# Notes on a nanobody against a sigma-24 subunit

Target, the RNA polymerase sigma-24 subunit (ECF subfamily) from Natranaerobiales: MIAAKGVQTKLTTEIQVQKAVKGDEDSFVNLIQSRKEKMYRIAFSYVKNKEDALDVVQEVTYKVYISIDKLKQPEYFDTWLVKITINTAVNYIKSNNKYVYMEANKEVRDSRYNKDEIVEMMDLNNALDNLEQKNKEIIILKSFEDLKFKEISEILGYPLNTVKTNFYRGLKKIKDNLEGGYNSEG

Starting nanobody, numbered sequentially along the chain: QVQLQESGGGLVQAGGSLRLSCAASGTSEKIFAMGWYRQAPGKEREFVATIALLGDTYYADSVKGRFTISRDNAKNTVYLQMNSLKPEDTAVYYCAVGLGPRYRRESDYDYWGQGTQVTVSS

Folding the sequences together gives this model.
């Protein structure tokens, strides 16, 4: 049953992508809306700021909107989207130019995260920040987005063995940092 | 060359409602964002509301809760439902369309309508 649902979801996504490539805006909206949280998580891991991450998601949405008609193989949509999201987030950081916004009132009223999840997320983000960018990218894609090493290799443009080596090297560095924090007190 | 046609303005009593609409035509380019700005006599043009292709909306604080923006992507048309109107809402309302990735600054909009007068009497 789970395997059958996975196959049907993949076929439905490919049909939606084919329609979006041909200009069907409803299909495009559905594709992006269903992936908005993933795009946000990836962007936030780079920019560390809610408003900046939303800016990245908006820019990614635009880039996909103007270029989806050039996507030749629908099965690559999700990998392509992640690549655009990462590149956009990285470029956002490099530009030093934050978008200037006319502030519409954006109220974030209720937090849906509990305190333990918030604290744990902050510790992990700090450990990720101590990594070189290459290792950080690989760990985020492998651990949080459940991508295969081959997919990460295609997204980031690193050889497959380099991806594997840096993943395990980065995991070791994260483990050492977290254990060092607990053990340093004595 | 996007052409914008606004409608729905007019004179209304305070507390009343109006619905503005703006249809975009004249181009094959895809429209990412559609919005409304307004300008009262002697004042600078100010942001009212905007809606992006995916339905994300932003409102100026002065209209939040009273105005609702929506769009029909098939018709390239944006609407502004204005409820509980106040005399200070009196202004020329301009439709604006953006083709780029940003839509919160006045400079992010590439095409502008000629404006429609909204007058709210006390």
């Amino acid at each position: 049953m789970i395997a059958a649902k996975g196959v049907q979801t993949k076929l439905t996504t490919e049909i939606q992508v084919q329609k979006a490539v041909k200009g069907d805006e409803d299909s495009f909206v559905n594709l992006i809306q269903s992936r908005k949280e993933k795009m946000y998580r990836i962007a936030f891991s780079y920019v560390k700021n809610k408003e900046d991450a939303l800016d990245v998601v908006q820019e990614v949405t635009y880039k996909v909107y103007i270029s989806i008609d050039k996507l030749k193989q629908p099965e690559y949509f999700d990998t392509w989207l992640v690549k655009i999201t990462i590149n956009t987030a990285v470029n956002y950081i490099k530009s030093n130019n934050k978008y200037v916004y006319m502030e519409a009132n954006k109220e974030v009223r209720d937090s849906r995260y509990n305190k333990d999840e918030i604290v744990e997320m902050m510790d992990l983000n700090n450990a990720l920040d101590n990594l070189e960018q290459k290792n950080k990218e690989i760990i985020i894609l492998k651990s949080f987005e459940d991508l295969k090493f081959k997919e990460i290799s295609e997204i980031l443009g690193y050889p497959l063995n380099t991806v594997k080596t840096n993943f395990y090297r980065g995991l070791k560095k994260i483990k050492d940092n977290l254990e060092g924090g607990y053990n340093s007190e004595g | 060359q996007v052409q914008l046609q606004e409608s729905g303005g007019g004179l209304v009593q305070a507390g009343g409602s109006l619905r503005l609409s703006c249809a975009a035509s004249g181009t094959s380019e895809k429209i990412f964002a559609m919005g409304w700005y307004r300008q009262a006599p002697g004042k600078e043009r100010e942001f009212v509301a905007t809606i992006a292709l995916l339905g994300d909306t932003y409102y100026a604080d002065s209209v939040k809760g009273r105005f609702t923006i929506s769009r029909d992507n098939a018709k390239n048309t944006v609407y502004l439902q204005m409820n509980s109107l106040k005399p200070e809402d009196t202004a020329v309302y301009y439709c604006a369309v953006g083709l780029g990735p940003r839509y919160r600054r006045e400079s992010d909009y590439d095409y502008w309508g000629q404006g429609t007068q909204v007058t709210v009497s006390s």

Every structure and binding effect below is a computed prediction; none has been measured at the bench.

## The CDR1 loop at Glu29 and Ile31

The first design carries E29S/I31S. Both binder residues sit in CDR1, on either side of Lys30, and neither Glu29 nor Ile31 holds a steady contact with the target. Were the binder to take on E29S/I31S, the predicted result would be a large improvement in binding, so this design becomes the running best. The new serines touch nothing steadily either, but the pose shifts: the binder's Leu54 now packs against target Lys36 instead of Val29, and Tyr103 gains a hydrogen bond to target Asp55. One possible reason is that removing Glu29's negative charge eases repulsion from a target surface rich in acids. The two swaps are not separated here.

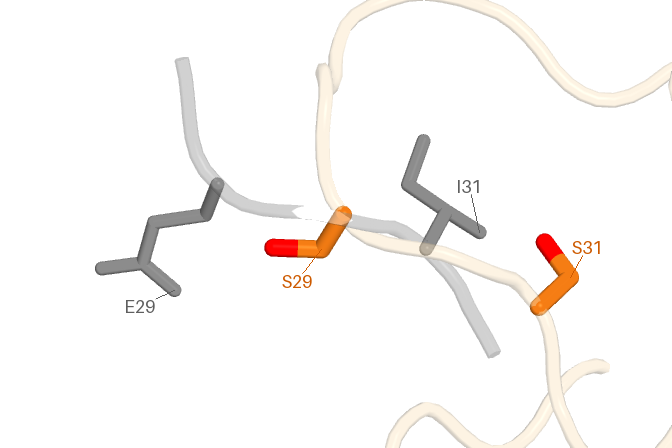
Close-up of E29S/I31S, old side chains gray and new ones orange; target residues would be blue, but none is close enough to be drawn. These views use one predicted model apiece and draw its polar contacts as dashes; the description keeps to bonds found in a majority of the models.

## Phe32 and its partners in CDR2 and CDR3

The next design pairs F32N in CDR1 with Y103R in CDR3. Phe32 packs among target Thr61, Tyr62 and Tyr65, while its backbone hydrogen-bonds to Gln58. Tyr103 packs on Gln58 and hydrogen-bonds to Asp55. Taken alone, the F32N/Y103R variant may well bind the target far less tightly than the running best, by prediction, and it is set aside. No reliable placement emerges for either new side chain. Asparagine is small and polar, a likely poor substitute for an aromatic ring between two tyrosines, though the share owed to Y103R is unknown.

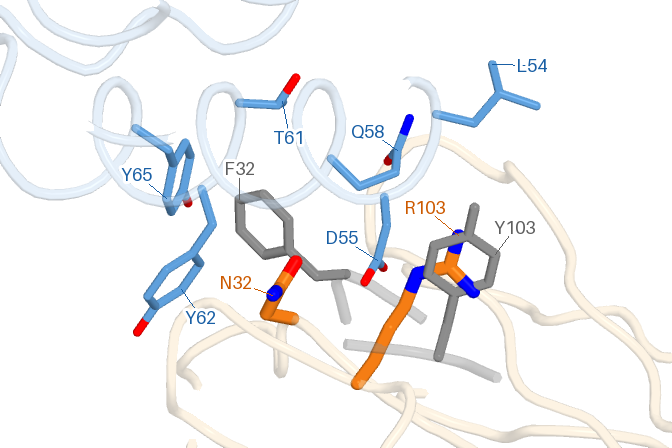
Close-up of F32N/Y103R, with target Leu54, Asp55, Gln58, Thr61, Tyr62 and Tyr65.

L54V/R104F comes next. In CDR2, the binder's Leu54 packs on target Ile32, Lys36 and Thr61. In CDR3, Arg104 forms salt bridges with Glu51, Asp52 and Asp55. It is the L54V/R104F variant whose binding to the target is assessed here, and that binding is predicted to be weaker than that of the running best, which stays in place. The pose is a different one. Val54 still finds greasy company in Phe28, Val29 and Ile32, and its backbone bonds to Gln33. Phe104 packs on Asp55, Gln58, Tyr101, Val108 and Arg109, but cannot pair with acids as arginine does. That lost charge pairing probably contributes, though the swaps came together.

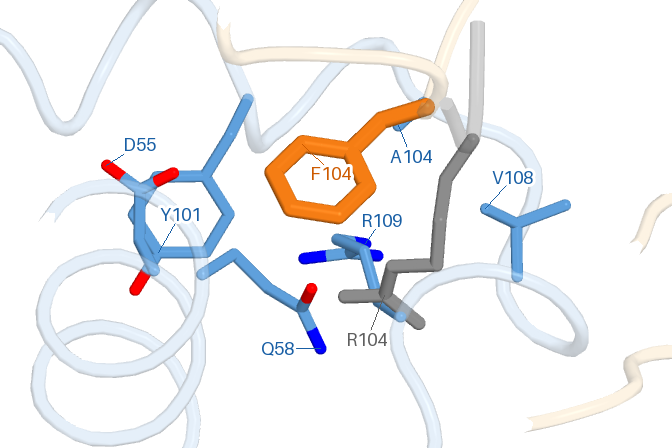
Close-up of R104F, the old binder laid onto the new pose, with target Asp55, Gln58, Tyr101, Ala104, Val108 and Arg109.

F32Y/L53G returns to Phe32 with its contacts unchanged, and adds Leu53 of CDR2, which only grazes target Phe28, Gln58 and Thr61. Carrying F32Y/L53G, the binder is predicted to form an interaction with the target that is far weaker than that of the running best. The design is dropped. Neither new residue can be placed with confidence. Tyrosine keeps the ring but adds a polar hydroxyl, which may sit badly in a packed spot; glycine removes a whole side chain. Either could be at fault.

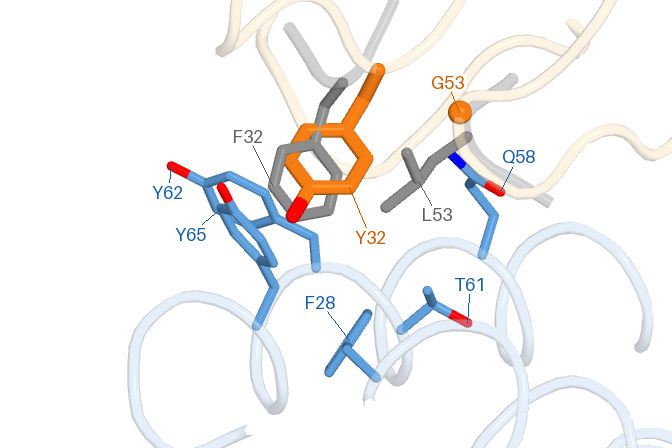
Close-up of F32Y/L53G, with target Phe28, Gln58, Thr61, Tyr62 and Tyr65.

F32Y/L54F keeps the tyrosine swap and moves the second change to Leu54, which in the running best packs on Ile32, Lys36 and Thr61. Binding of the binder after F32Y/L54F is predicted to be far worse than that of the running best, which carries on unchanged. Again the modelled interface is too uncertain to read contacts from. Phenylalanine is as greasy as leucine but bulkier, so a problem of fit at position 54 is plausible, as is one at position 32.

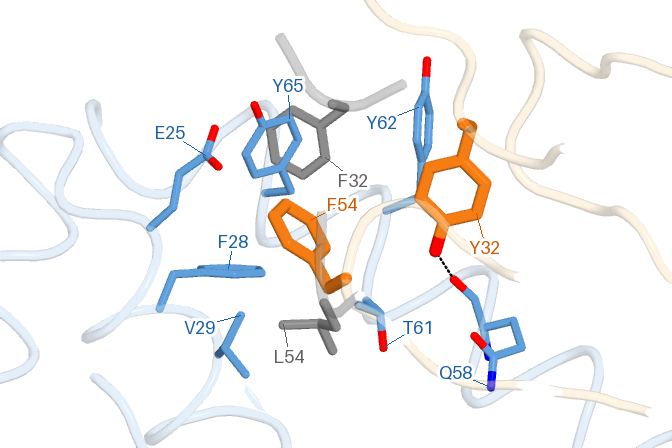
Close-up of F32Y/L54F, with target Glu25, Phe28, Val29, Gln58, Thr61, Tyr62 and Tyr65.

## Leu99 at the start of CDR3

L99F is a single swap. Leu99 makes only glancing contact with target Tyr62. Following L99F, this binder is predicted to bind the target about as tightly as the running best, so nothing is carried forward. Phe99 touches Tyr62 just as lightly. Elsewhere the binder's Lys30 loses a salt bridge with Glu25, and Pro101 no longer packs on Gln58. A larger greasy side chain at the edge of the contact probably has little to gain or lose directly.

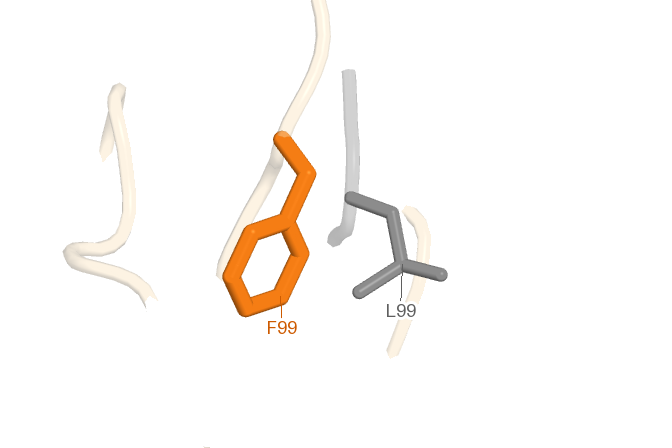
Close-up of L99F, with no target residue close enough to be drawn.

## Leu54 in CDR2

L54N tests Leu54 without a partner swap. The leucine still packs on target Ile32, Lys36 and Thr61. Were the binder to take on L54N, the predicted result would be a large loss of binding, and the running best stands. No dependable pose survives for Asn54. A polar amide in place of a greasy side chain beside Ile32 is the likely trouble, and here no second swap clouds the reading.

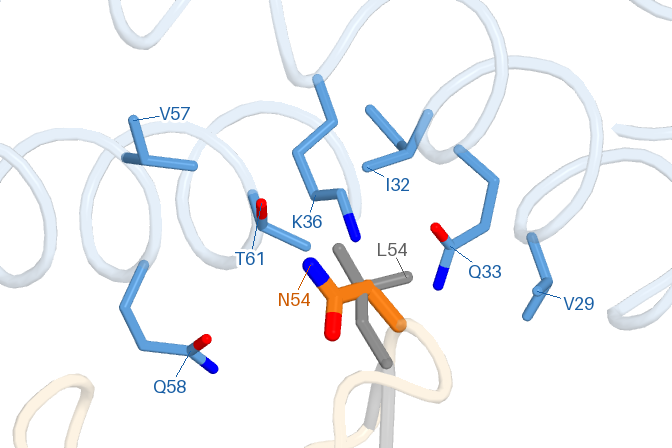
Close-up of L54N, with target Val29, Ile32, Gln33, Lys36, Val57, Gln58 and Thr61.

L54N/R102N adds a CDR3 change. Arg102 of the binder lightly brushes target Glu59; Leu54 is as before. Taken alone, the L54N/R102N variant may well bind the target far less tightly than the running best, according to the prediction, and is not kept. Neither asparagine has a trustworthy position. Since L54N is enough by itself to bring a large predicted loss, this design says little about R102N.

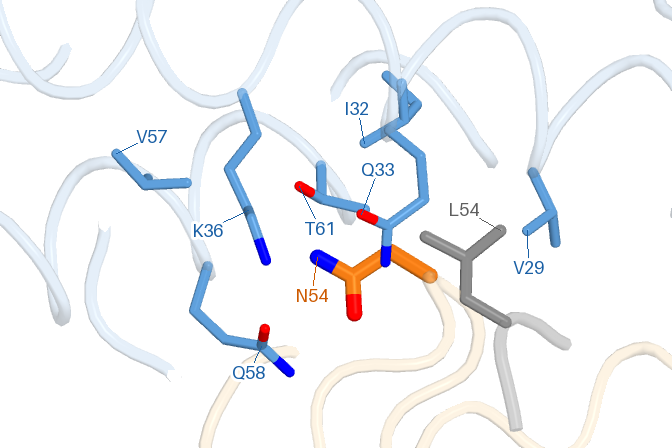
Close-up of L54N in the L54N/R102N design, with target Val29, Ile32, Gln33, Lys36, Val57, Gln58 and Thr61.

L54A trims the same leucine, with its packing on Ile32, Lys36 and Thr61, down to a single methyl group. It is the L54A variant whose binding to the target is assessed here, and that binding is predicted to be weaker than that of the running best, which remains. The pose shifts, and Ala54 keeps only a backbone hydrogen bond to Gln33. Alanine is nonpolar but probably too small to replace leucine's packing.

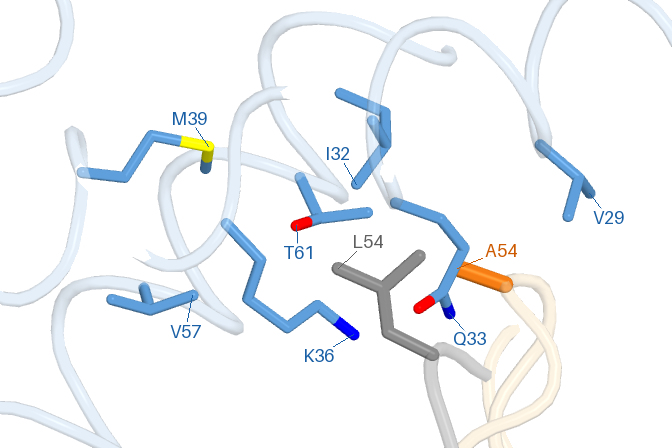
Close-up of L54A, with target Val29, Ile32, Gln33, Lys36, Met39, Val57 and Thr61.

## Arg102, Ala52 and Asp108

R102G acts on the CDR3 arginine that brushes target Glu59. Carrying R102G, the binder is predicted to form an interaction with the target that is stronger than that of the running best, so glycine is carried forward. Gly102 has no steady contact of its own, but the backbone of the binder's Leu53 gains a hydrogen bond to Gln58. Arg102 gave little in return for its bulk, so removing it may let the neighboring loops settle better.

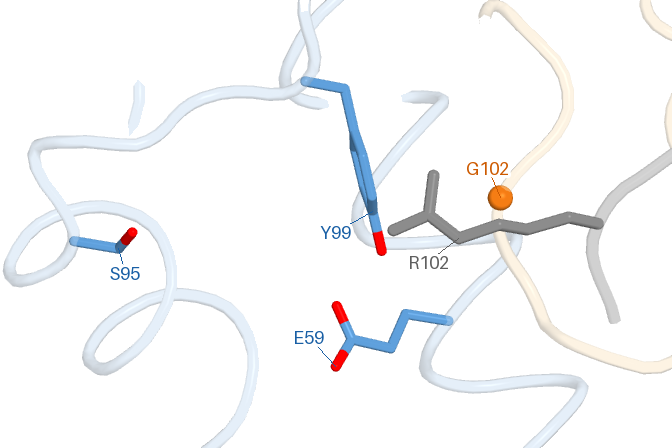
Close-up of R102G, with target Glu59, Ser95 and Tyr99.

A52Q/D108R joins a CDR2 swap to a CDR3 swap. Ala52 just reaches target Gln58; Asp108 has no steady contact. Binding of the binder after A52Q/D108R is predicted to be far worse than that of the running best, and both swaps are discarded. Yet the new residues do find partners: Gln52 packs on Gln58, and Arg108 forms a salt bridge with Glu59. Leu53 also packs on Tyr65, and Leu54 on Val29 and Thr61. Against this, the pose shifts, Lys30 leaves Tyr65, and the backbones of Phe32 and Leu53 both lose their hydrogen bonds to Gln58. Those losses may outweigh the gains, whichever swap causes them.

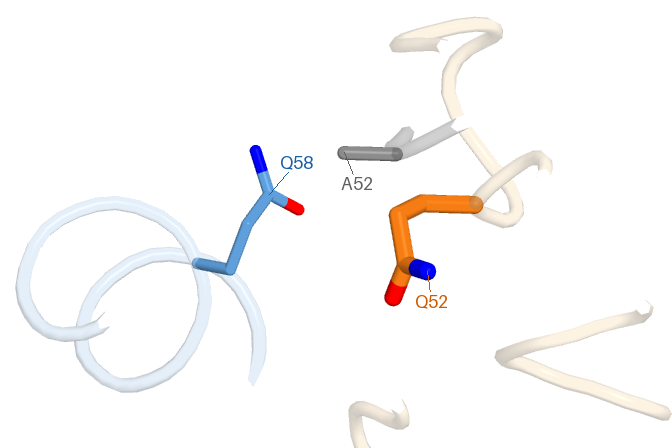
Close-up of A52Q, with target Gln58.

## Phe32 and Leu54 together

F32M/L54R changes two packed residues at once. Phe32 packs on target Thr61, Tyr62 and Tyr65, with its backbone bonded to Gln58; Leu54 packs on Ile32, Gln33 and Lys36. Following F32M/L54R, this binder is predicted to bind the target far less tightly, and the running best is untouched. No firm contacts can be assigned to either new residue. Arginine brings positive charge close to Lys36, a likely source of repulsion, while methionine is greasy but lacks the aromatic ring. The design cannot apportion the loss.

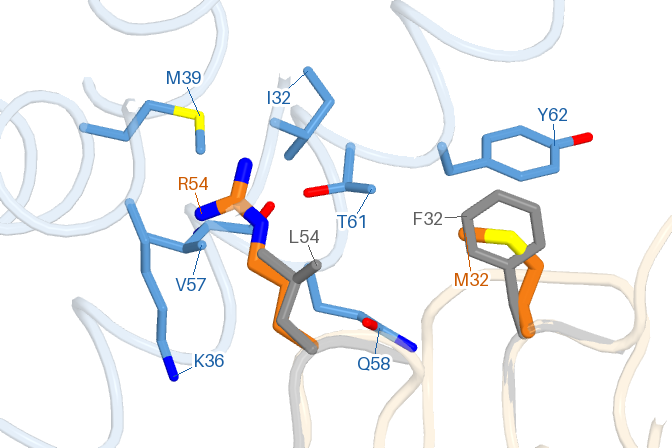
Close-up of F32M/L54R, the variant laid onto the earlier design's pose, with target Ile32, Lys36, Met39, Val57, Gln58, Thr61 and Tyr62.

## CDR1 and CDR3 in combination

S31I/L99F restores the starting isoleucine in CDR1 and brings back the phenylalanine at 99. Ser31 has no steady contact, and Leu99 only skims target Tyr62. Were the binder to take on S31I/L99F, the predicted result would be an improvement in binding, and this design becomes the running best. Ile31 and Phe99 touch the target no more than their predecessors did. The pose shifts: Arg104 now packs on Glu51, while Pro101 loses a backbone hydrogen bond to Gln58 and Tyr103 loses its contacts with Asp55. The contacts do not explain the gain, and neither swap can claim it.

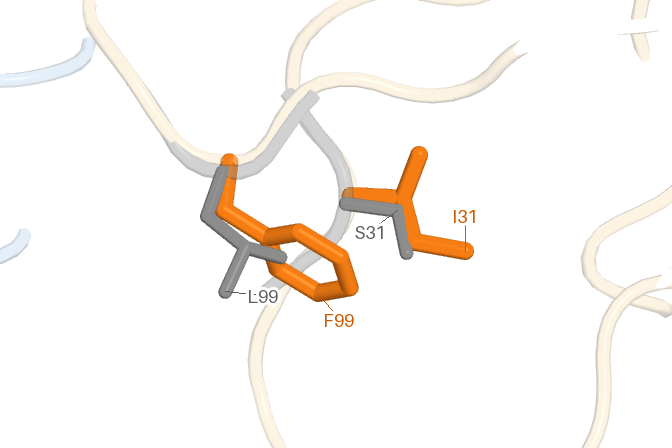
Close-up of S31I/L99F, with no target residue close enough to be drawn.

F32Q/G102A pairs Phe32, still packed on Thr61, Tyr62 and Tyr65, with Gly102, which comes only marginally near target Gln58. Taken alone, the F32Q/G102A variant may well bind the target far less tightly than the running best, the prediction suggests, and it goes no further. The model gives no clear home to either residue. Glutamine's polar, non-aromatic side chain is a likely mismatch for the tyrosine-lined site, but G102A is not tested separately.

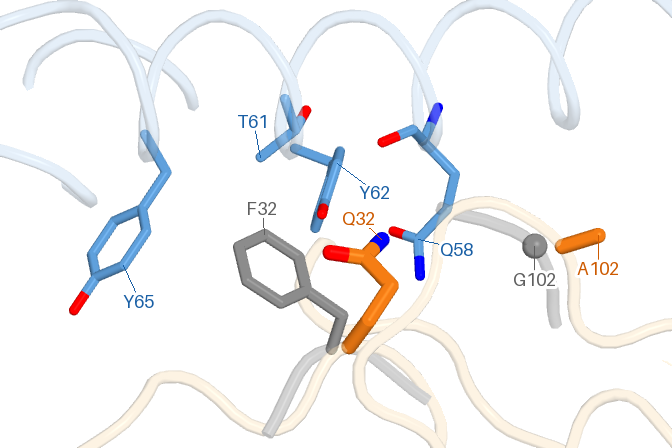
Close-up of F32Q/G102A, the variant laid onto the earlier design's pose, with target Gln58, Thr61, Tyr62 and Tyr65.

L53T/P101N touches CDR2 and CDR3. Leu53 offers its backbone to target Gln58 through a hydrogen bond, and Pro101 packs on Glu59 and Tyr62. It is the L53T/P101N variant whose binding to the target is assessed here, and that binding is predicted to be far weaker than that of the running best, which is kept. The interface is no longer confidently modelled. Both replacements are more polar, which may weaken the nonpolar contact at Tyr62, but the swaps are not separated.

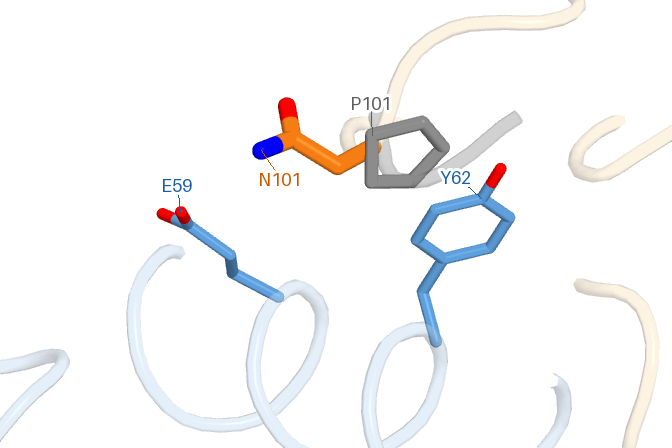
Close-up of P101N, with target Glu59 and Tyr62.

## The best design

The S31I/L99F design finishes as the overall best, with predicted binding far stronger than the start's. It differs from the starting nanobody by E29S, L99F and R102G; Ile31 is back to its original identity.

Final nanobody: QVQLQESGGGLVQAGGSLRLSCAASGTSSKIFAMGWYRQAPGKEREFVATIALLGDTYYADSVKGRFTISRDNAKNTVYLQMNSLKPEDTAVYYCAVGFGPGYRRESDYDYWGQGTQVTVSS

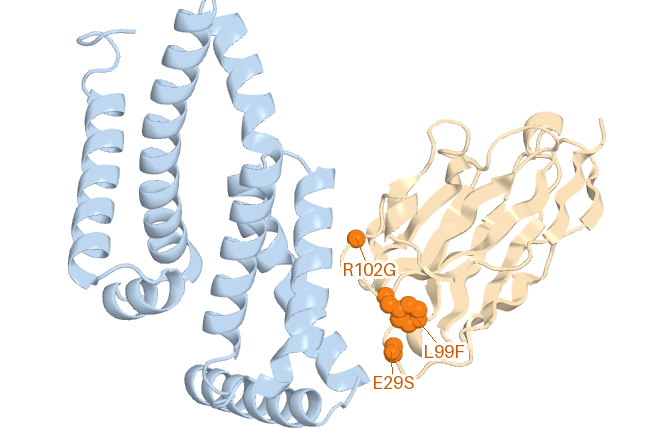
The whole final complex, target pale blue and binder pale orange, with the side chains that differ from the start as orange spheres.

## What this target wants from a binder

The predictions favor a greasy, well-fitted center with charged contacts around it. Position 54 is the clearest case: leucine packs on Ile32, Gln33 and Lys36, alanine alone costs binding, and asparagine alone costs far more. Valine, phenylalanine and arginine also appear only in losing designs, each alongside another swap.

Position 32 favors phenylalanine against Thr61, Tyr62 and Tyr65. Asparagine, tyrosine, methionine and glutamine all accompany large predicted losses, though never alone, so the pattern is suggestive rather than proven. Leu53 and Pro101 also look worth keeping, on thinner, paired evidence.

Around this center, charge should be complementary. Arg104 meets Asp52 and Asp55, Lys30 meets Glu25, and Asp56 meets Lys36; the last two binder residues are never varied, so their worth is inferred from contacts alone. Where a side chain does little, less can be more: glycine at 102 is favored over arginine. The predictions advise against polar swaps at 54, and counsel caution with any change at 32. They also warn that a new contact, even a salt bridge, need not mean tighter binding if the rest of the interface shifts.